# Side-chain replacements in a nanobody against a bacterial toxin

Target, a bacterial toxin: MPRFHLTRAAADDLTAIFLEGIEQFGLPQADAYHEGLSAIFAFLADYPHAARLREEISPPVRVHPYKAHLVIYDVGNEGEVIILRVRHGREDWTSSNYDG

Starting nanobody (numbered sequentially along the chain): QVQLQESGGGLVQPGGSLRLSCAASGFTLTTLYASWVRQAPGEGREWVSIIIGKGGATYYVDSVKGRFTIARDNVKNTLYLLMDSLKSDDTAVYYCAKRAYTSSGPTSKYWGQGTQVTVSS

The predicted pose of the binder on its target:
Amino acid sequence: MPRFHLTRAAADDLTAIFLEGIEQFGLPQADAYHEGLSAIFAFLADYPHAARLREEISPPVRVHPYKAHLVIYDVGNEGEVIILRVRHGREDWTSSNYDG
Amino acid sequence: QVQLQESGGGLVQPGGSLRLSCAASGFTLTTLYASWVRQAPGEGREWVSIIIGKGGATYYVDSVKGRFTIARDNVKNTLYLLMDSLKSDDTAVYYCAKRAYTSSGPTSKYWGQGTQVTVSS
């Protein structure tokens, strides 16, 4: 039934983003940001090829932004969307390990 | 009863402008995402633009960046696509689509019936 899933690493990324958001901006803003990320995941599940495959990255991945963050994902053999990481856009995420 | 109804399409010359509207009923436009999707003759459906959640963050496919603007009026419950600098490649049926929560289950995607945009001299 789920058309996407999060790796353990991506789930941990989301938890960290949420907790940091509460600390810096308060619960209502952190909730809104989390809901926006969830909406991006739903969008990507509906359009898995919305972002191009970045073959210059090893292993190749797809990258779609949401505000200050990048949603790093792949598409499985059956068309399912795998959310690998959610990283801040100013981080060096191109050399990160993102297996789950 | 959930409905999406597009309007505002038509025939326009290259370089021209159009504003598409999508009136929504039966749900609000502020949850998850709302989008414009187009289908050119003989082609599959192509995502064009989205607007995300209450904050209203917007994203566009590369081919329309700088030319198209998605907007939302939460009072009128209406989604818009403002199209400038139209090209022949923009000729398509444009659909409004909404991912929404259902009362008893997972989310569902709802589609309008589409509005034709034709860019030709």

All structures and binding outcomes here are computed predictions, and none comes from an experiment.

## Variant 1: p.Tyr59Lys

Lysine replaces binder Tyr59, a CDR2 residue that lies against target Ile40, His64, Pro65 and Tyr66 and hydrogen-bonds to the backbone of target Lys67. The variant ranks lower than the starting design. No reliable binding mode emerges, probably because a thin, charged chain cannot cover this largely nonpolar patch as the ring does.

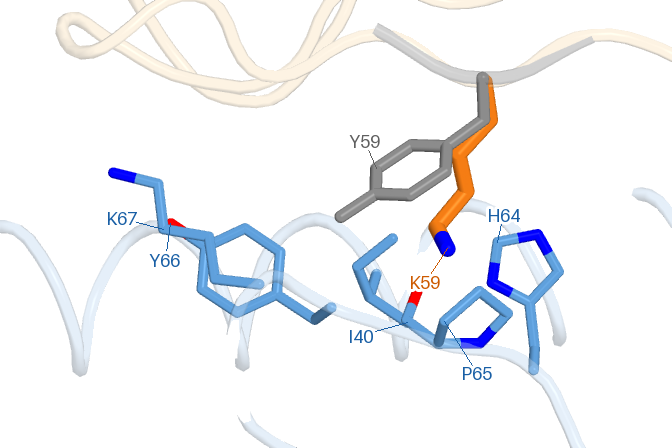
Binder p.Tyr59Lys is laid onto the earlier pose, with the old side chain gray, the new one orange, and target Ile40, His64, Pro65, Tyr66 and Lys67 blue. These views use one predicted model apiece and draw its polar contacts as dashes; the discussion ignores those that don't recur across predictions.

## Variant 2: p.Leu32Pro

In the binder's CDR1, Leu32 rests on target Ala39 and is changed to proline. The result ranks below the start, and its placement on the toxin is uncertain. Proline restricts the backbone and lacks an amide hydrogen, so it may distort the loop.

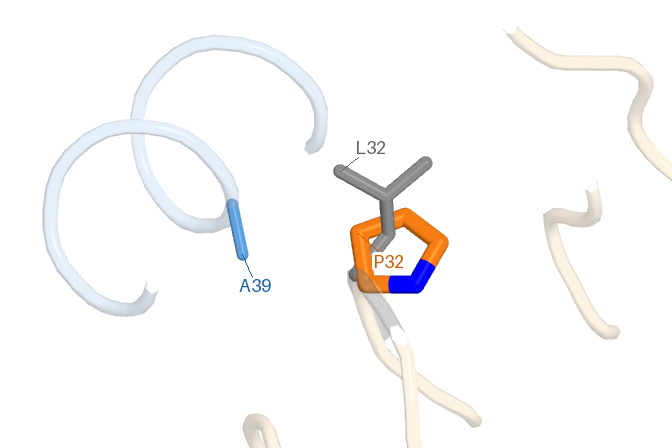
Binder p.Leu32Pro is shown with target Ala39.

## Variant 3: p.Arg99Lys

Binder Arg99, in CDR3, forms a salt bridge with target Asp46 while sitting near the like charge of target Arg3. With lysine here, the ranking is essentially unchanged, and the start remains the running best. Lys99 contacts Asp46 and preserves the bridge, suggesting that either positive side chain serves.

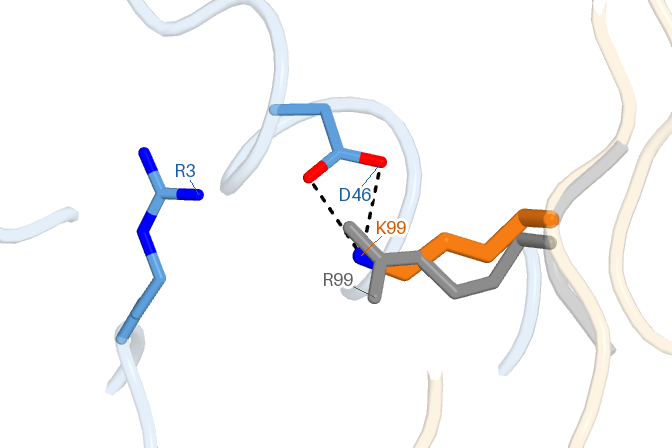
Binder p.Arg99Lys appears with target Arg3 and Asp46.

## Variant 4: p.Gly55Asp

Aspartate replaces binder Gly55, a CDR2 residue with no consistent target contact. This variant ranks higher and becomes the running best.

Asp55 settles against target Tyr66 and Lys67, making a hydrogen bond to the first and a salt bridge to the second. Binder Tyr59 also gains a hydrogen bond to the backbone of target Pro65. The improvement plausibly comes from placing a carboxylate beside a hydroxyl and a positive charge, where glycine offers no side chain.

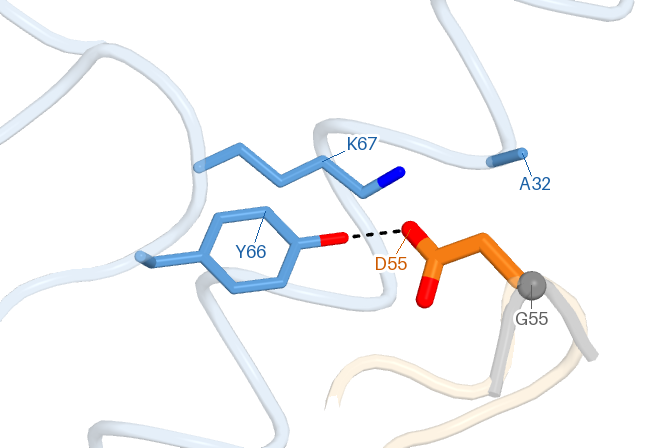
Binder p.Gly55Asp is drawn with target Ala32, Tyr66 and Lys67.

## Variant 5: p.Asp55Tyr

The binder's new Asp55, bonded to target Tyr66 and Lys67, is exchanged for tyrosine. The ranking falls, so aspartate stays. The complex cannot be modelled with confidence; likely causes are the missing negative charge and a ring too bulky for the site.

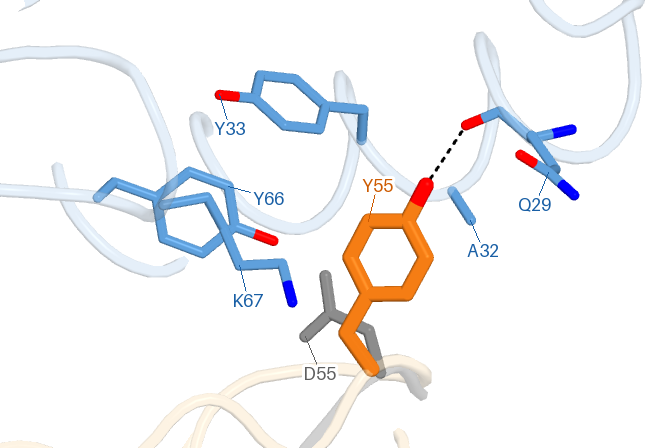
Binder p.Asp55Tyr is shown with the target's Gln29, Ala32, Tyr33, Tyr66 and Lys67.

## Variant 6: p.Lys109Leu

Leucine takes the place of binder Lys109, which hydrogen-bonds from CDR3 to target Tyr47. The variant ranks far higher, and Leu109 joins Asp55 in the running best.

Leu109 only grazes target Asp46 and Tyr47. Elsewhere, binder Lys54 gains contact with target Ala32, binder Ile52 loses target Gly36, and the bond from binder Tyr59 to target Pro65 disappears. These contacts do not explain so large a gain. One possibility is that an uncharged side chain is easier to accommodate at the edge of the interface.

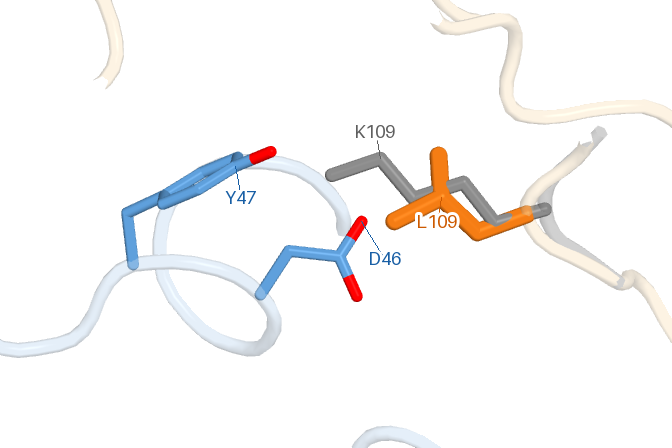
Binder p.Lys109Leu appears with target Asp46 and Tyr47.

## Variant 7: p.Ala57Val

Binder Ala57, in CDR2, has no lasting contact with the toxin. Replacing it with valine gives a lower rank than the running best.

Val57 meets target Tyr66 and Lys67, and binder Tyr59 regains its bond to target Pro65. However, binder Lys54 loses its contact with target Ala32 and its salt bridge to target Glu35, and binder Asp55 loses its hydrogen bond to Tyr66. The branched side chain may shift the loop at its neighbours' expense.

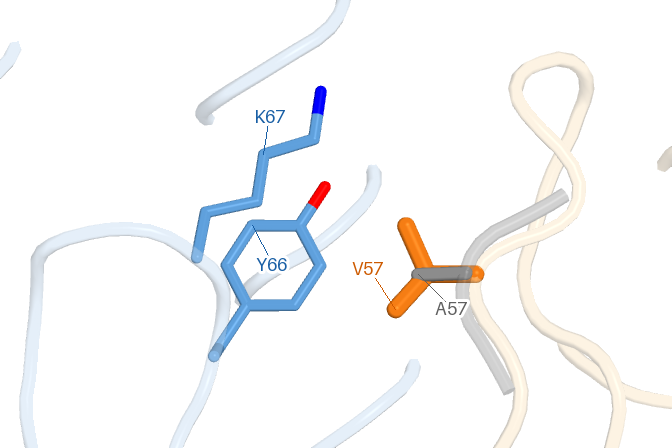
Binder p.Ala57Val is drawn with target Tyr66 and Lys67.

## Variant 8: p.Tyr33Phe

Binder Tyr33, in CDR1, leans on target Ala42 and Phe43 and hydrogen-bonds to target Asp46. Phenylalanine, which lacks only the hydroxyl, ranks far lower.

Phe33 still touches Ala42 and Phe43, along with target Asp46 and Tyr47, and binder Val37 now reaches Tyr47 too. The hydrogen bond is gone, however, and the added contact apparently cannot make up for it.

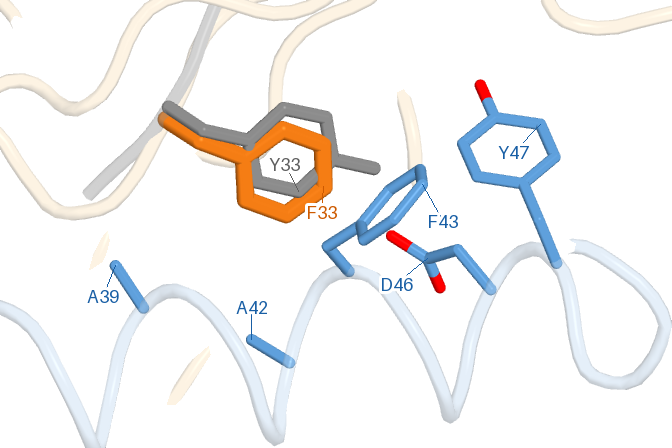
Binder p.Tyr33Phe is shown with target Ala39, Ala42, Phe43, Asp46 and Tyr47.

## Variant 9: p.Tyr33Thr

Threonine replaces binder Tyr33 at its contact with target Ala42, Phe43 and Asp46. The rank drops steeply, and no dependable pose is predicted. Threonine has a hydroxyl, but is probably too short to bring it to Asp46 or to fill the ring's space.

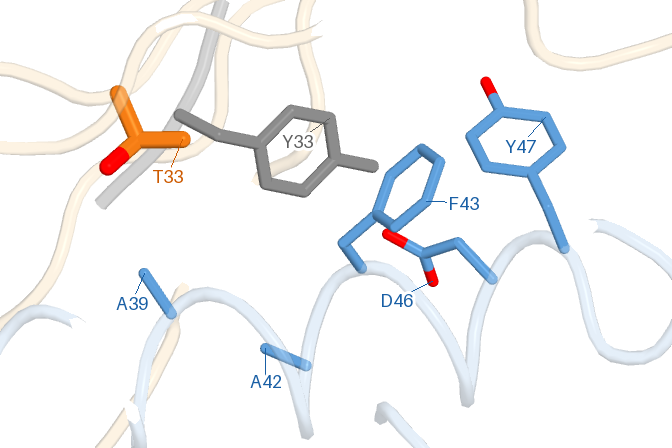
Binder p.Tyr33Thr appears with target Ala39, Ala42, Phe43, Asp46 and Tyr47.

## Variant 10: p.Tyr59Leu

Binder Tyr59, which engages target Ile40 and the stretch from His64 to Lys67, becomes leucine. This ranks far below the running best, with the binding geometry unresolved. Together with the lysine result, it suggests that the site needs tyrosine's flat ring, its hydroxyl or both, and that hydrophobicity alone is insufficient.

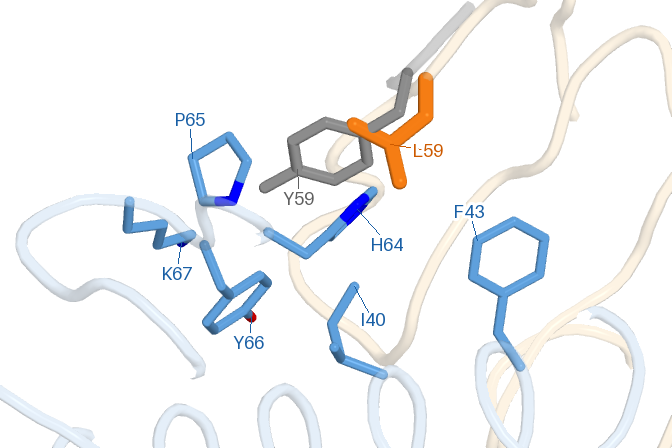
Binder p.Tyr59Leu is drawn with target Ile40, Phe43, His64, Pro65, Tyr66 and Lys67.

## Variant 11: p.Tyr33Trp

Tryptophan stands in for binder Tyr33 beside target Ala42, Phe43 and Asp46. A far lower rank follows, and the nanobody finds no convincing position. The indole can donate a hydrogen bond, but its larger size and differently placed donor probably fit this helix surface poorly.

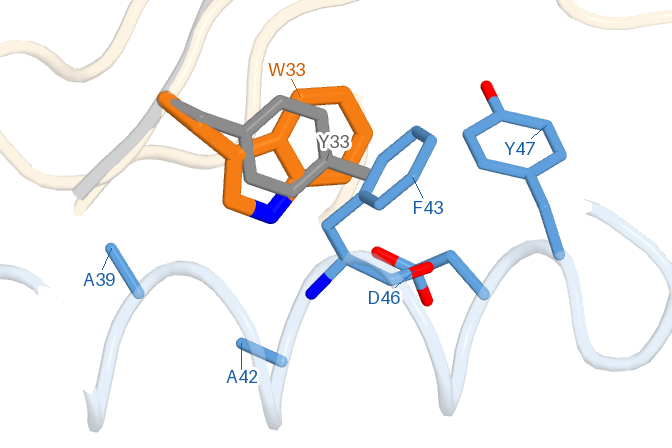
Binder p.Tyr33Trp is shown with target Ala39, Ala42, Phe43, Asp46 and Tyr47.

## Variant 12: p.Arg99Thr

Binder Arg99, the salt-bridge partner of target Asp46, is changed to threonine. Against the running best, it ranks far lower.

Thr99 hardly reaches Asp46. In CDR2, binder Ile52 regains target Gly36, while binder Lys54 and Asp55 lose their close fit with target Ala32 and Tyr66, respectively. Since lysine is tolerated at position 99, the lost salt bridge is the likeliest cause.

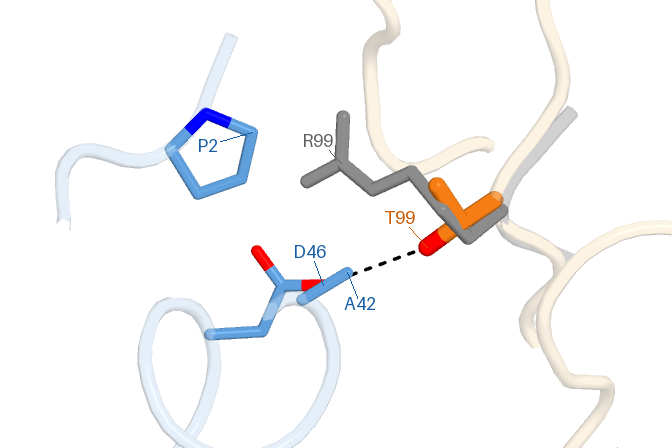
Binder p.Arg99Thr appears with target Pro2, Ala42 and Asp46.

## Variant 13: p.Arg99Tyr

Tyrosine replaces binder Arg99 opposite target Asp46. The design ranks far lower and yields no trustworthy complex. A long side chain with a hydroxyl seems to be no substitute for a positive charge here.

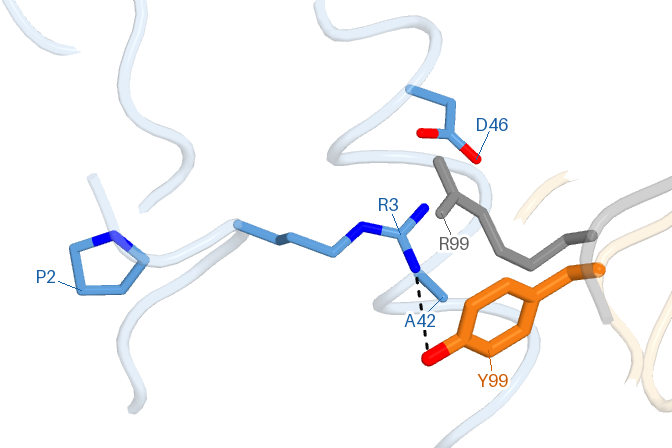
Binder p.Arg99Tyr is drawn with target Pro2, Arg3, Ala42 and Asp46.

## Variant 14: p.Tyr33Asn

Binder Tyr33, with its ring on target Ala42 and Phe43 and its hydroxyl at target Asp46, becomes asparagine. This falls far below the running best, leaving the pose in doubt. Like threonine, asparagine is polar but probably lacks the necessary reach and surface.

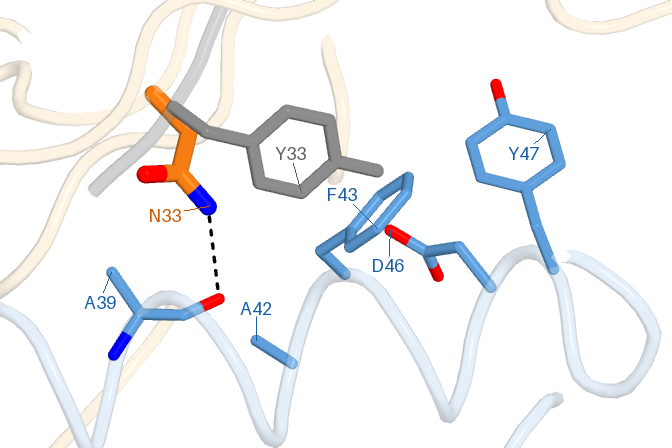
Binder p.Tyr33Asn is shown with target Ala39, Ala42, Phe43, Asp46 and Tyr47.

## Variant 15: p.Lys54Ser

Serine replaces binder Lys54, a CDR2 residue that touches target Ala32 and forms a salt bridge with target Glu35. The variant ranks higher and is carried forward as the running best.

Ser54 keeps the Ala32 contact and hydrogen-bonds to the backbone of target Ala32 and Gly36. These short-range bonds to the helix may be worth more than a salt bridge made by a long, flexible chain.

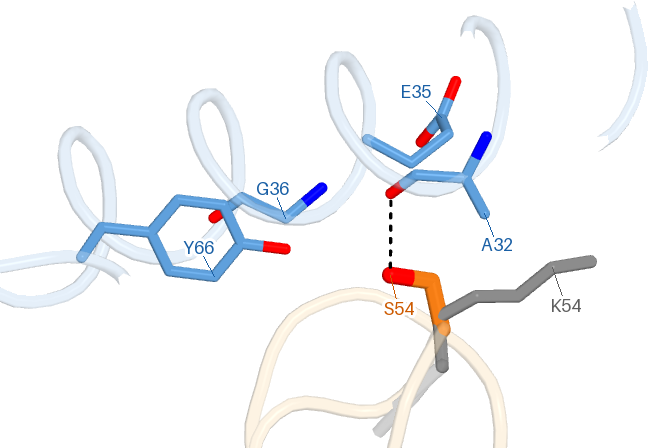
Binder p.Lys54Ser appears with target Ala32, Glu35, Gly36 and Tyr66.

## Variant 16: p.Ala57Val

With Ser54 in place, binder Ala57 lightly brushes target Tyr66 and Lys67, and valine again replaces it. The variant ranks about level with the running best, so alanine stays.

Val57 contacts Lys67, while binder Tyr59 trades its contact with Tyr66 for a hydrogen bond to the backbone of target Pro65. The earlier penalty may be absent because there are no longer any Lys54 interactions to disturb.

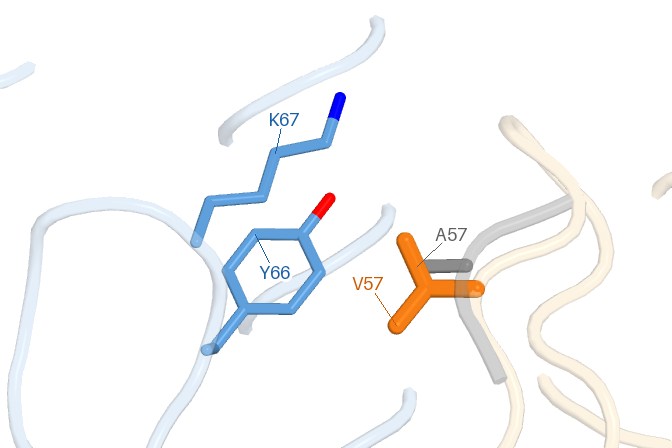
Binder p.Ala57Val is shown with target Tyr66 and Lys67.

## Final design: p.Lys54Ser/p.Gly55Asp/p.Lys109Leu

The best design overall is variant 15, which ranks far higher than the start and has a confidently predicted interface.

Final sequence: QVQLQESGGGLVQPGGSLRLSCAASGFTLTTLYASWVRQAPGEGREWVSIIIGSDGATYYVDSVKGRFTIARDNVKNTLYLLMDSLKSDDTAVYYCAKRAYTSSGPTSLYWGQGTQVTVSS

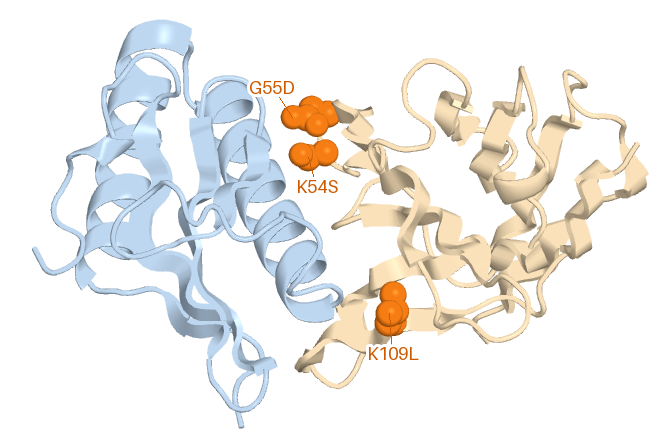
The whole final complex shows the target in pale blue, the binder in pale orange, and the side chains that differ from the start as orange spheres.

## What this target wants from a binder

The predictions favor a binder that meets target Asp46 with both Tyr33 and a positive residue at position 99, either arginine or lysine. They also favor binder Tyr59 across target Ile40 and the His64 to Tyr66 strand. Binder Trp47 and Ile50 cover target Phe43, and binder Ile52 lies against target Ala39, Ile40 and Tyr66, although no variant tests these nonpolar contacts.

Predicted binding improves with serine at binder position 54, next to the target's helix backbone, and with aspartate at 55, facing target Tyr66 and Lys67. Leucine is strongly preferred to lysine at binder position 109, for unclear reasons.

In the binder, the predictions argue against replacing Tyr33, even with another aromatic residue, or exchanging Tyr59 for an aliphatic chain. They also disfavor losing the charge at 99, tyrosine at 55 and proline at 32, while valine at 57 is at best neutral.